Nanobody mutations at the surface of DinB

The nanobody covered a patch of two helical stretches and the acidic segment between them on the damage-inducible protein DinB from Acidobacteriaceae. All structures and effects were computed, with outcomes judged from interface scores, and nothing was measured experimentally.

Target sequence, possibly a single domain: MYVKELPGFGLPTLRAQIMHILNCEAFWIHTLQAAEYQDEDPADWSTIPDARRLQHCVGANTLAYLSGLTDEQLNTETELHFPDGDTAVRTPALILHHVLTHAFHHKGQIVSMCRILGHPAPDTDLNPIR

Starting nanobody: QVQLQESGGGLVQAGGSLRLSCAASGGTISYYKMGWFRQAPGKEREFVAASSSSLGLTYYADSVRGRFTISRDNAKNTVYLEMNSLKPEDTAVYYCAASKRMFSYRLGPEYFDFWGQGTQVTVSS

Co-folded model of the target and the binder:
Amino acid sequence: MYVKELPGFGLPTLRAQIMHILNCEAFWIHTLQAAEYQDEDPADWSTIPDARRLQHCVGANTLAYLSGLTDEQLNTETELHFPDGDTAVRTPALILHHVLTHAFHHKGQIVSMCRILGHPAPDTDLNPIR
Amino acid sequence: QVQLQESGGGLVQAGGSLRLSCAASGGTISYYKMGWFRQAPGKEREFVAASSSSLGLTYYADSVRGRFTISRDNAKNTVYLEMNSLKPEDTAVYYCAASKRMFSYRLGPEYFDFWGQGTQVTVSS
Repeated sequence: MYVKELPGFGLPTLRAQIMHILNCEAFWIHTLQAAEYQDEDPADWSTIPDARRLQHCVGANTLAYLSGLTDEQLNTETELHFPDGDTAVRTPALILHHVLTHAFHHKGQIVSMCRILGHPAPDTDLNPIR
Repeated sequence: QVQLQESGGGLVQAGGSLRLSCAASGGTISYYKMGWFRQAPGKEREFVAASSSSLGLTYYADSVRGRFTISRDNAKNTVYLEMNSLKPEDTAVYYCAASKRMFSYRLGPEYFDFWGQGTQVTVSS
């Protein structure tokens, strides 16, 4: 199930979906800190227990960033530098919202993939985020 | 980009101790996996120790476990390698390295992206 390919998805396995969510979160946190990040290879984190361990690591890294961030910094524009040499000026608040909405988008795909594979998906709604 | 500069190498008697320092500039070590590697003449560069700041994890090669300690001082943007109970076999050029693959358990030199120039450690009998 975790690595079974489902045609019609751009990320066609549950592993690909989960790894993409985690790598994108880590990428944006590093970018906010002017640090470079290399995506983790799904083959190195190939099982569900591996994915849980990686999520713990990525989440701990995000929380460490947030714990050092003041309300003023959260809403102050910062110049971001991307690997291709492009730049953008954004607030940390906007980037953190992007991380959340990106994760939510892929969570929707994961739920659909679980149903196609014959497994009931857990209820993951977060009220009052509507 | 992160730039790394080692210091603290030298000549020491077997059984002695030495502390290597790796000062980083152009980036904050808190967001990289930091490592120490060594290369003896005629041998391939080999893993010695690594540390991930956000995870609190440290890794050691079997040959140095219990004798060497990797540590960080984030305020000084510096990584250390404390080397105790040194043996002639520890003679090598020691390199500091940083990896953009912060969470990876992979410790081969090909998984590290930024390298210092190296510092010589010589352990005499």

Numbering is sequential along each chain and follows no antibody scheme. At the start, the binder's CDR1 lay against target residues His30 to Glu36, CDR2 met Cys57 and Asn61, and CDR3 ran along the acidic segment and reached both helices. Each step was made from, and compared with, the parent sequence, meaning the best design up to that point.

Step 1. K100H, in CDR3, was inferior by the score and was not kept. The binder's Lys100 had lain along target Glu36, Tyr37 and Gln38, forming a salt bridge to Glu36 and a backbone-to-backbone hydrogen bond with Gln38. Histidine is shorter and mostly uncharged, so it probably suited this acidic loop less well, but the variant could not be placed reliably.

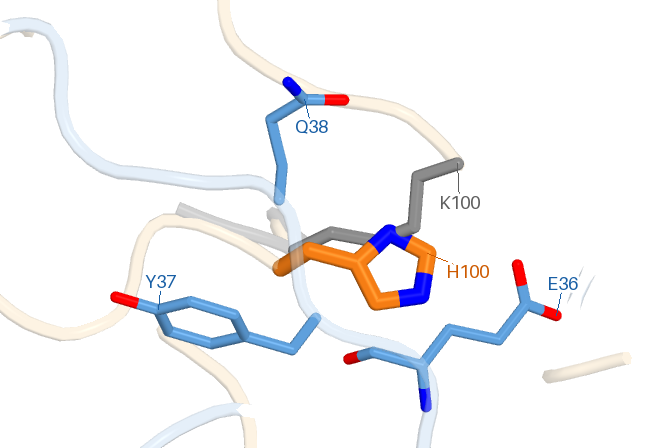
K100H overlaid on the parent's pose, with the old side chain gray, the new one orange, and target Glu36, Tyr37 and Gln38 blue. Throughout, dashed lines are the polar contacts of just the one model drawn; only those that persist from model to model count as bonds in the text.

Step 2. The CDR1 mutation Y31N scored as far inferior and was dropped. The binder's Tyr31 had rested against target His30, Gln33 and Ala35, with a backbone hydrogen bond to His30. No dependable model of the variant emerged. In this parent sequence, the small amide may have been unable to make up for the ring's broad contact.

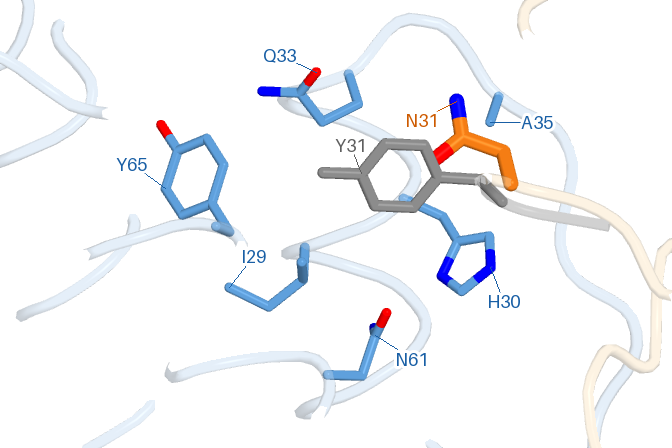
Y31N superimposed on the parent's pose, near target His30, Gln33 and Ala35.

Step 3. Y105P, in CDR3, was far superior by the score and entered the parent sequence. The binder's Tyr105 had leaned on target Asp44, whereas proline lay against Trp45. Proline rings often stack well on tryptophan, and they also restrict the backbone, so either better packing or a steadier loop could explain the gain.

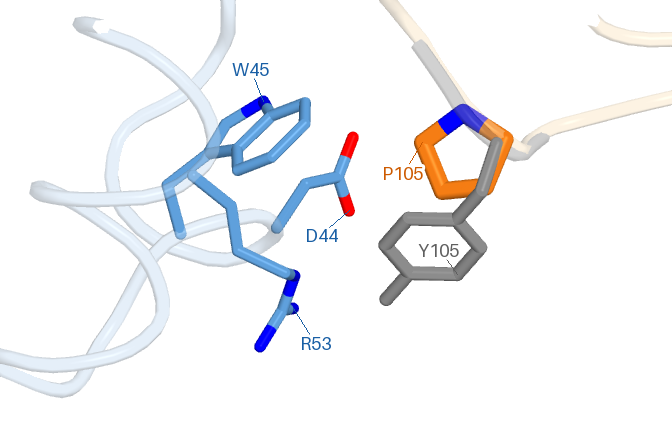
Y105P beside target Asp44, Trp45 and Arg53.

Step 4. With M102I in CDR3, the score was far inferior, and methionine stayed. The binder's Met102 had only grazed target His30, Glu40 and Asn61. Isoleucine settled against His30, while the binder's Tyr31 lost its packing on that same residue. The branched side chain may have crowded CDR1 where flexible methionine had left room.

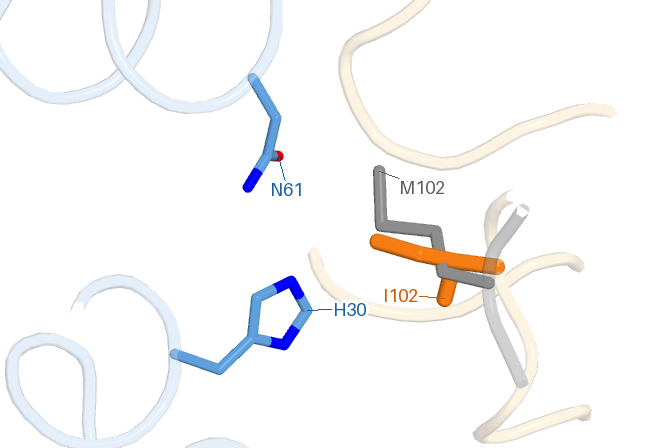
M102I with target His30 and Asn61.

Step 5. R101L, F103Y and R106Y together proved far inferior by the score and were discarded. In the parent's CDR3, Arg101 had touched target Gln38, Arg106 had formed a salt bridge with Asp44, and Phe103 had sat among target Ala26, Tyr37, Glu40, Leu54, Cys57, Val58 and Asn61. The variant had no trustworthy placement. Removing positive charges or adding a hydroxyl to a largely nonpolar pocket could each have hurt.

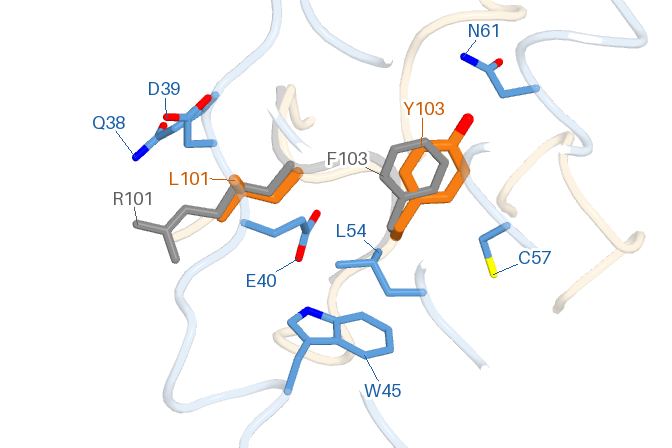
F103Y and R101L laid onto the parent's pose, among target Gln38, Glu40, Leu54 and Cys57.

Step 6. Combining S54N, K100S and R101N also gave a far inferior score, leaving the parent sequence unchanged. The binder's Ser54 had only brushed target Asn61, while Lys100 and Arg101 had lain along the target loop from Glu36 to Gln38. Short, neutral replacements would give up reach and charge there, although the variant's position was too uncertain to confirm this or to single out a mutation.

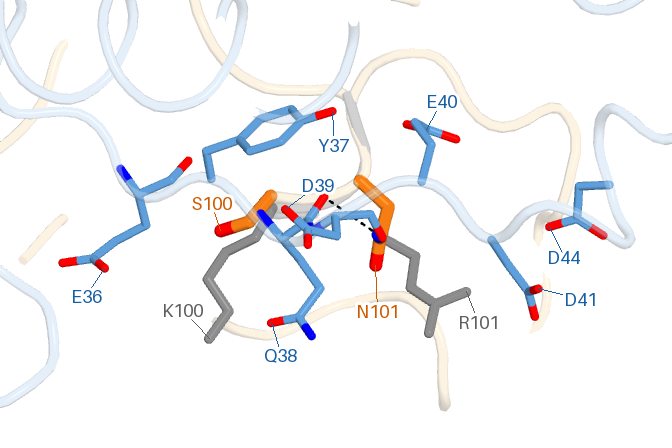
K100S and R101N along the target loop from Glu36 to Asp41.

Step 7. F103V alone was far inferior by the score and was rejected. The binder's Phe103 had filled the pocket lined by target Ala26, Tyr37, Leu54 and Val58, with its backbone hydrogen-bonded to Glu40. The prediction did not settle on a reliable complex for valine. Since both residues are nonpolar, the result suggested that the pocket needed the size and shape of the ring.

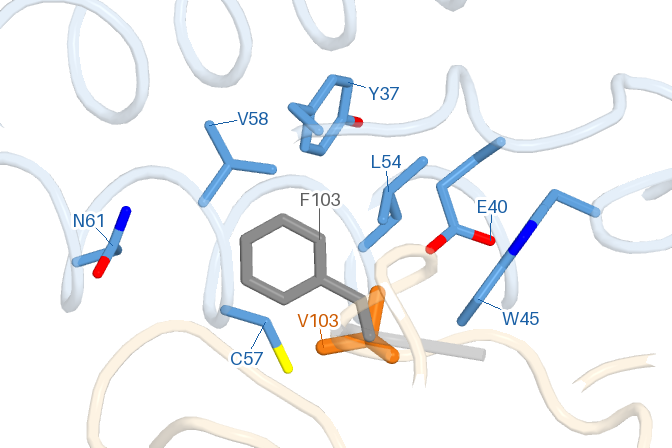
F103V amid target Tyr37, Leu54, Cys57 and Val58.

Step 8. The variant carrying Y32I, R101K and R106H came out far inferior and was set aside. The binder's Tyr32 had contacted target Ala35 and Glu36 and hydrogen-bonded to the Glu36 backbone, while the two arginines had met Gln38 and Asp44. New contacts could not be assigned with confidence. Isoleucine lacks a hydroxyl and histidine is a poor salt-bridge partner, but neither explanation was tested separately.

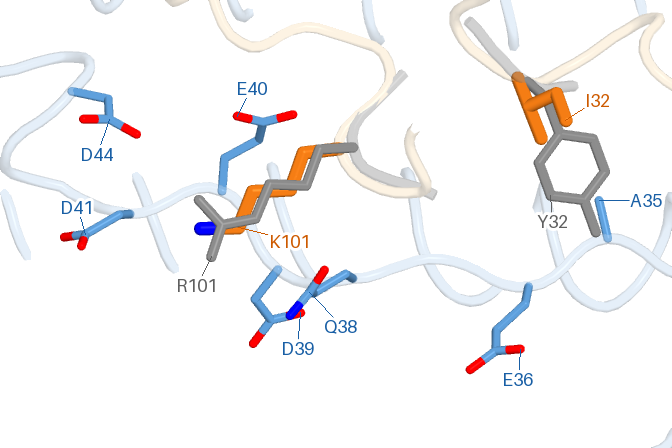
R101K and Y32I near target Ala35, Glu36, Gln38 and Asp39.

Step 9. Y31N, L57D and Y111D were jointly superior by the score, and all three passed into the parent sequence. The binder's Asn31 kept the backbone hydrogen bond to target His30, still touched His30 and Ala35, and added a hydrogen bond to Gln33. In CDR2, Asp57 formed a salt bridge with target Arg53, where leucine had made no lasting contact. Binder position 111 had no steady partner before or after. Elsewhere, the binder's Ser54 gained contact with target Cys57, Met102 with Asn61, and Arg101 hydrogen-bonded to the Asp39 backbone. Y31N had been far inferior in step 2, so its companions or the intervening Pro105 may have offset or altered its effect.

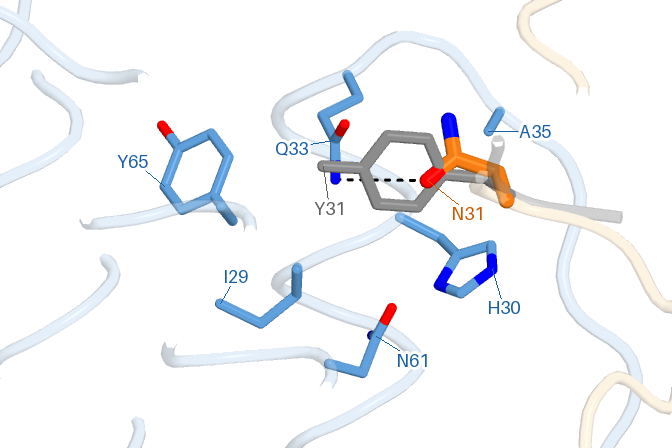
Y31N next to target His30, Gln33 and Ala35.

Step 10. By the score, S54G in CDR2 was inferior, so serine remained. The binder's Ser54 had rested on target Cys57, but glycine only skimmed Cys57, Ala60 and Asn61. The binder's Met102 gained contact with target His30, while Tyr32 lost its hydrogen bond to the Glu36 backbone. Removing the side chain may have loosened the fit against the helix.

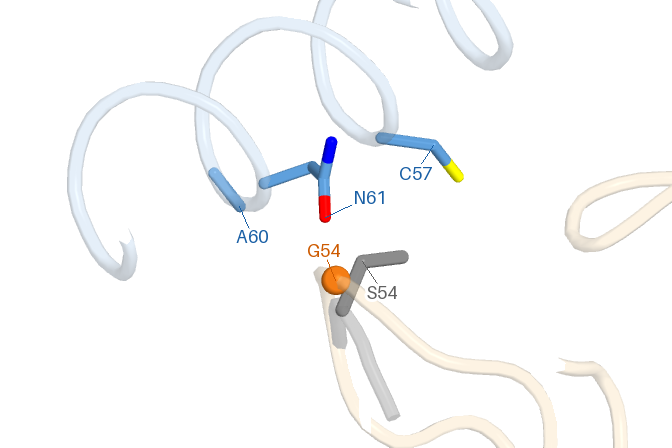
S54G facing target Cys57, Ala60 and Asn61.

Step 11. N31Y, D57L and P105Q produced an inferior score and were not carried forward. The binder's Tyr31 packed against target Gln33 in place of the hydrogen bond, and Leu57 gave up the salt bridge to Arg53. Pro105 had lain against target Asp44 and Trp45, whereas glutamine scarcely reached Arg53. The binder also lost the Ser54 contact and the Arg101 hydrogen bond, though Tyr32 gained packing on target Glu36. The cost may have been spread over several loops.

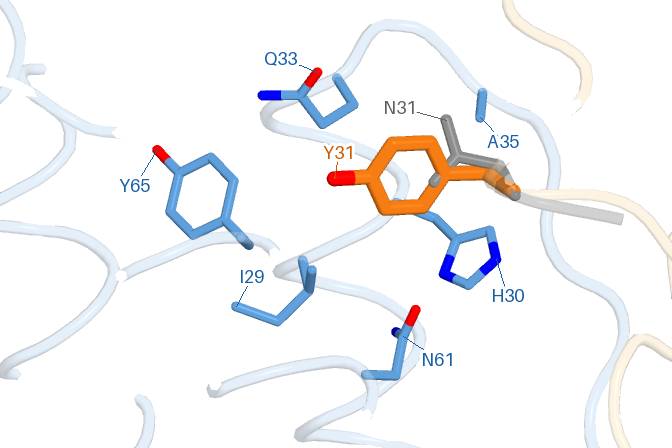
N31Y with target His30, Gln33 and Ala35.

Step 12. The set S30Y, K100R and R101H was far inferior by the score and was dropped. The binder's Tyr30 reached target Ala64, where serine had only grazed Asn61. Arg100 kept the backbone pairing with target Gln38 but lost Tyr37, and His101 still touched Gln38 but no longer bonded to the Asp39 backbone. Salt bridges from binder Asp57 to target Arg53 and from binder Arg106 to target Asp41 disappeared, as did the Ser54 contact. Such scattered losses suggested that the whole nanobody had shifted.

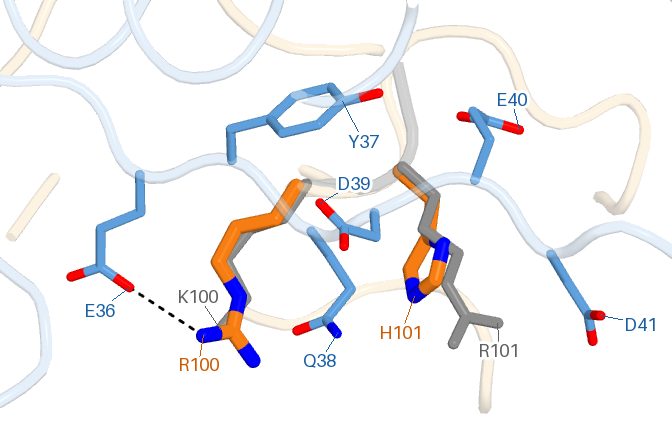
K100R and R101H beside target Glu36, Tyr37, Gln38 and Asp39.

Step 13. N31D, Y32L and P105F scored as far inferior, and the parent sequence stood. The binder's Asn31 and Tyr32 had hydrogen-bonded to target Gln33 and the Glu36 backbone, respectively, and Pro105 had sat against Asp44 and Trp45. With no credible arrangement for the variant, an added negative charge near an acidic loop, a missing hydroxyl and a bulky replacement for proline all remained possible causes.

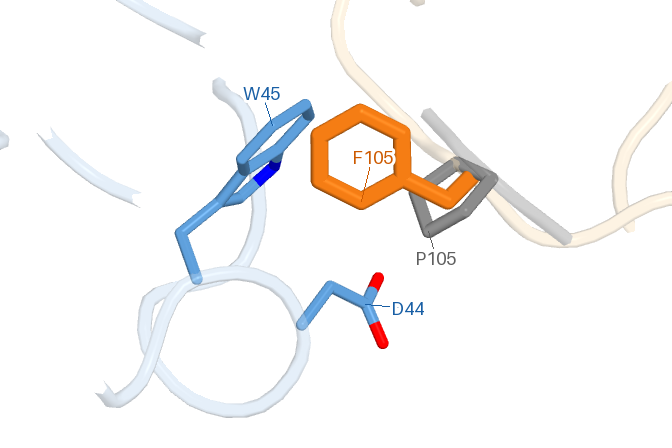
P105F overlaid on the parent's pose, by target Asp44 and Trp45.

Step 14. F112Y, in CDR3, was about level with the parent sequence by the score and was not adopted. Neither ring made steady contact with the target, which probably explains why the extra hydroxyl mattered so little. The binder's Ser54 picked up a contact with target Asn61, without clear benefit.

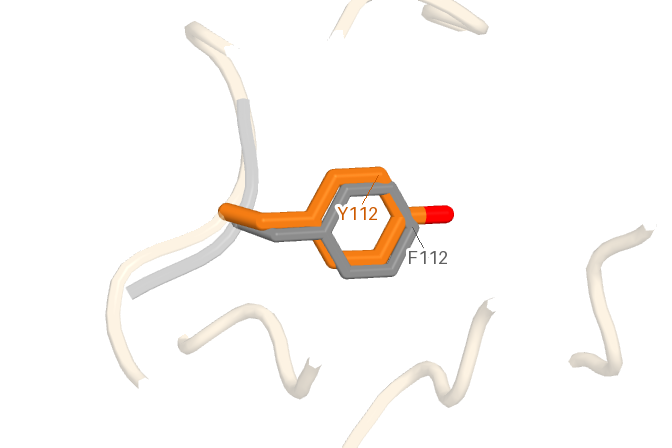
F112Y, with no target residue near enough to be drawn.

Step 15. R106S made the design inferior by the score, and arginine was retained. The binder's Arg106 had formed salt bridges with target Asp41 and Asp44, whereas serine hardly reached Asp44. The binder's Arg101 also lost its bond to the target's Asp39 backbone, and Pro105 its contact with Asp44. The long, positive side chain appeared to hold this part of CDR3 against the acidic segment.

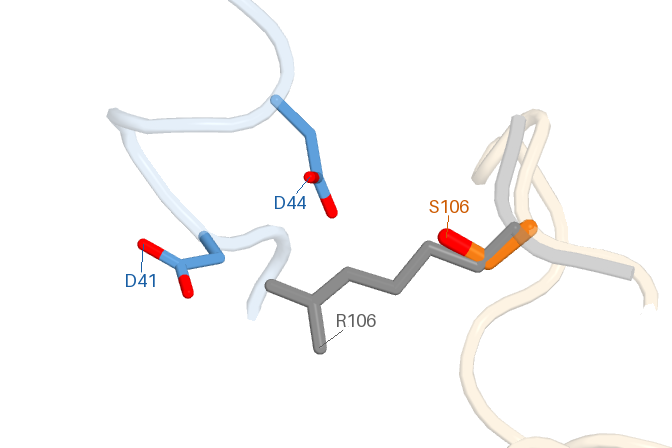
R106S opposite target Asp41 and Asp44.

Step 16. Y32R, S54L and D113I gave a far inferior score, and none was kept. The binder's Tyr32 had bonded to the target's Glu36 backbone, Ser54 had touched Cys57, and Asp113 had made only glancing contact with Gln38. The variant could not be positioned with any certainty, so its contacts offered no explanation.

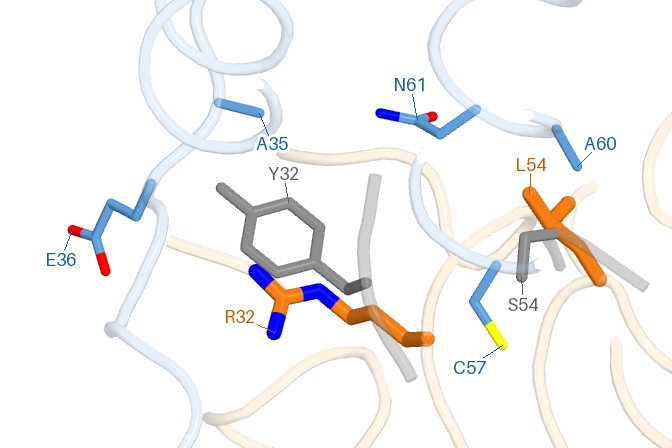
S54L and Y32R with target Ala35, Glu36, Cys57, Ala60 and Asn61.

Step 17. On its own, S54Y was inferior by the score and was not taken up. The binder's Tyr54 kept serine's contact with target Cys57 and extended to Ala60 and Asn61, while Asn31 gained packing on Gln33. However, the neighbouring binder residue Leu55 lost its hold on target Cys57. The ring may have gained its wider contact by displacing that neighbour.

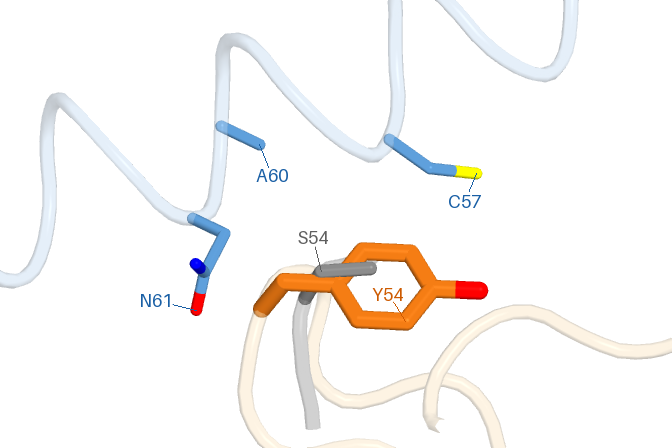
S54Y alongside target Cys57, Ala60 and Asn61.

Step 18. G108D, in CDR3, left the score essentially unchanged, and the parent sequence kept glycine. Neither residue engaged the target steadily, so the added charge probably lay too far from the acidic surface to matter.

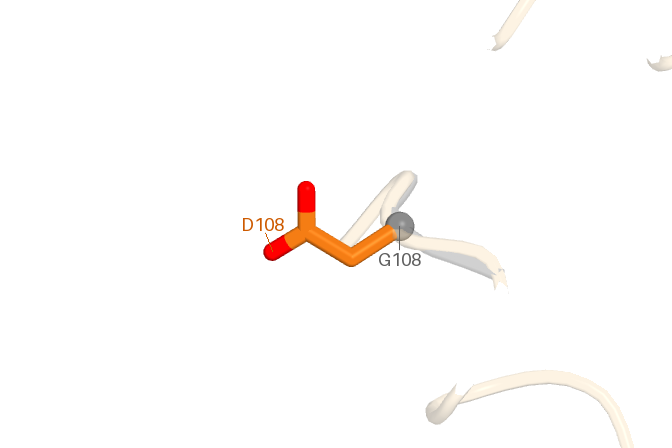
G108D, with no target residue close enough to be shown.

The best design overall came from step 9 and carried Y31N, L57D, Y105P and Y111D. It was far superior to the starting nanobody by the score, and its interface was predicted with moderate confidence.

Final nanobody: QVQLQESGGGLVQAGGSLRLSCAASGGTISNYKMGWFRQAPGKEREFVAASSSSLGDTYYADSVRGRFTISRDNAKNTVYLEMNSLKPEDTAVYYCAASKRMFSPRLGPEDFDFWGQGTQVTVSS

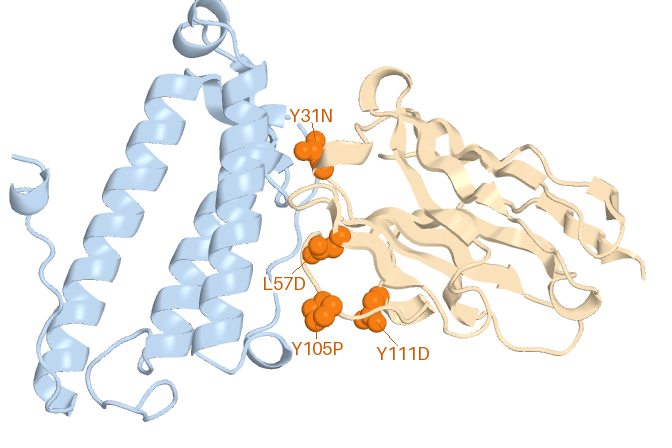
The whole final complex, with the target pale blue, the binder pale orange and the side chains that differ from the start as orange spheres.

Against this target, the predictions favored a CDR3 with phenylalanine at 103, filling the pocket around target Ala26, Tyr37, Leu54 and Val58, and proline at 105, against Asp44 and Trp45. Flexible methionine was preferred to branched isoleucine at 102. Long, positive side chains suited the acidic segment: the binder's Lys100 lay along target Glu36 to Gln38, Arg106 paired with Asp41 and Asp44, and Arg101, never mutated alone, bonded to the Asp39 backbone. Backbone hydrogen bonds from binder positions 100, 103 and 104 to target Gln38 and Glu40 completed this core.

In CDR2, the predictions favored a small serine at 54 over glycine or tyrosine, with Leu55 on target His56 and Cys57. The best design also paired binder Asp57 with target Arg53 and, in CDR1, used Asn31 and Tyr32 for hydrogen bonds to target Gln33 and the Glu36 backbone, although support for these choices came only from combined mutations. Changes to avoid were shrinking Phe103, stripping positive charge from the contacting part of CDR3, and introducing Asn31 alone into the starting sequence. Binder positions 108 and 112 tolerated the mutations tried but offered no gain.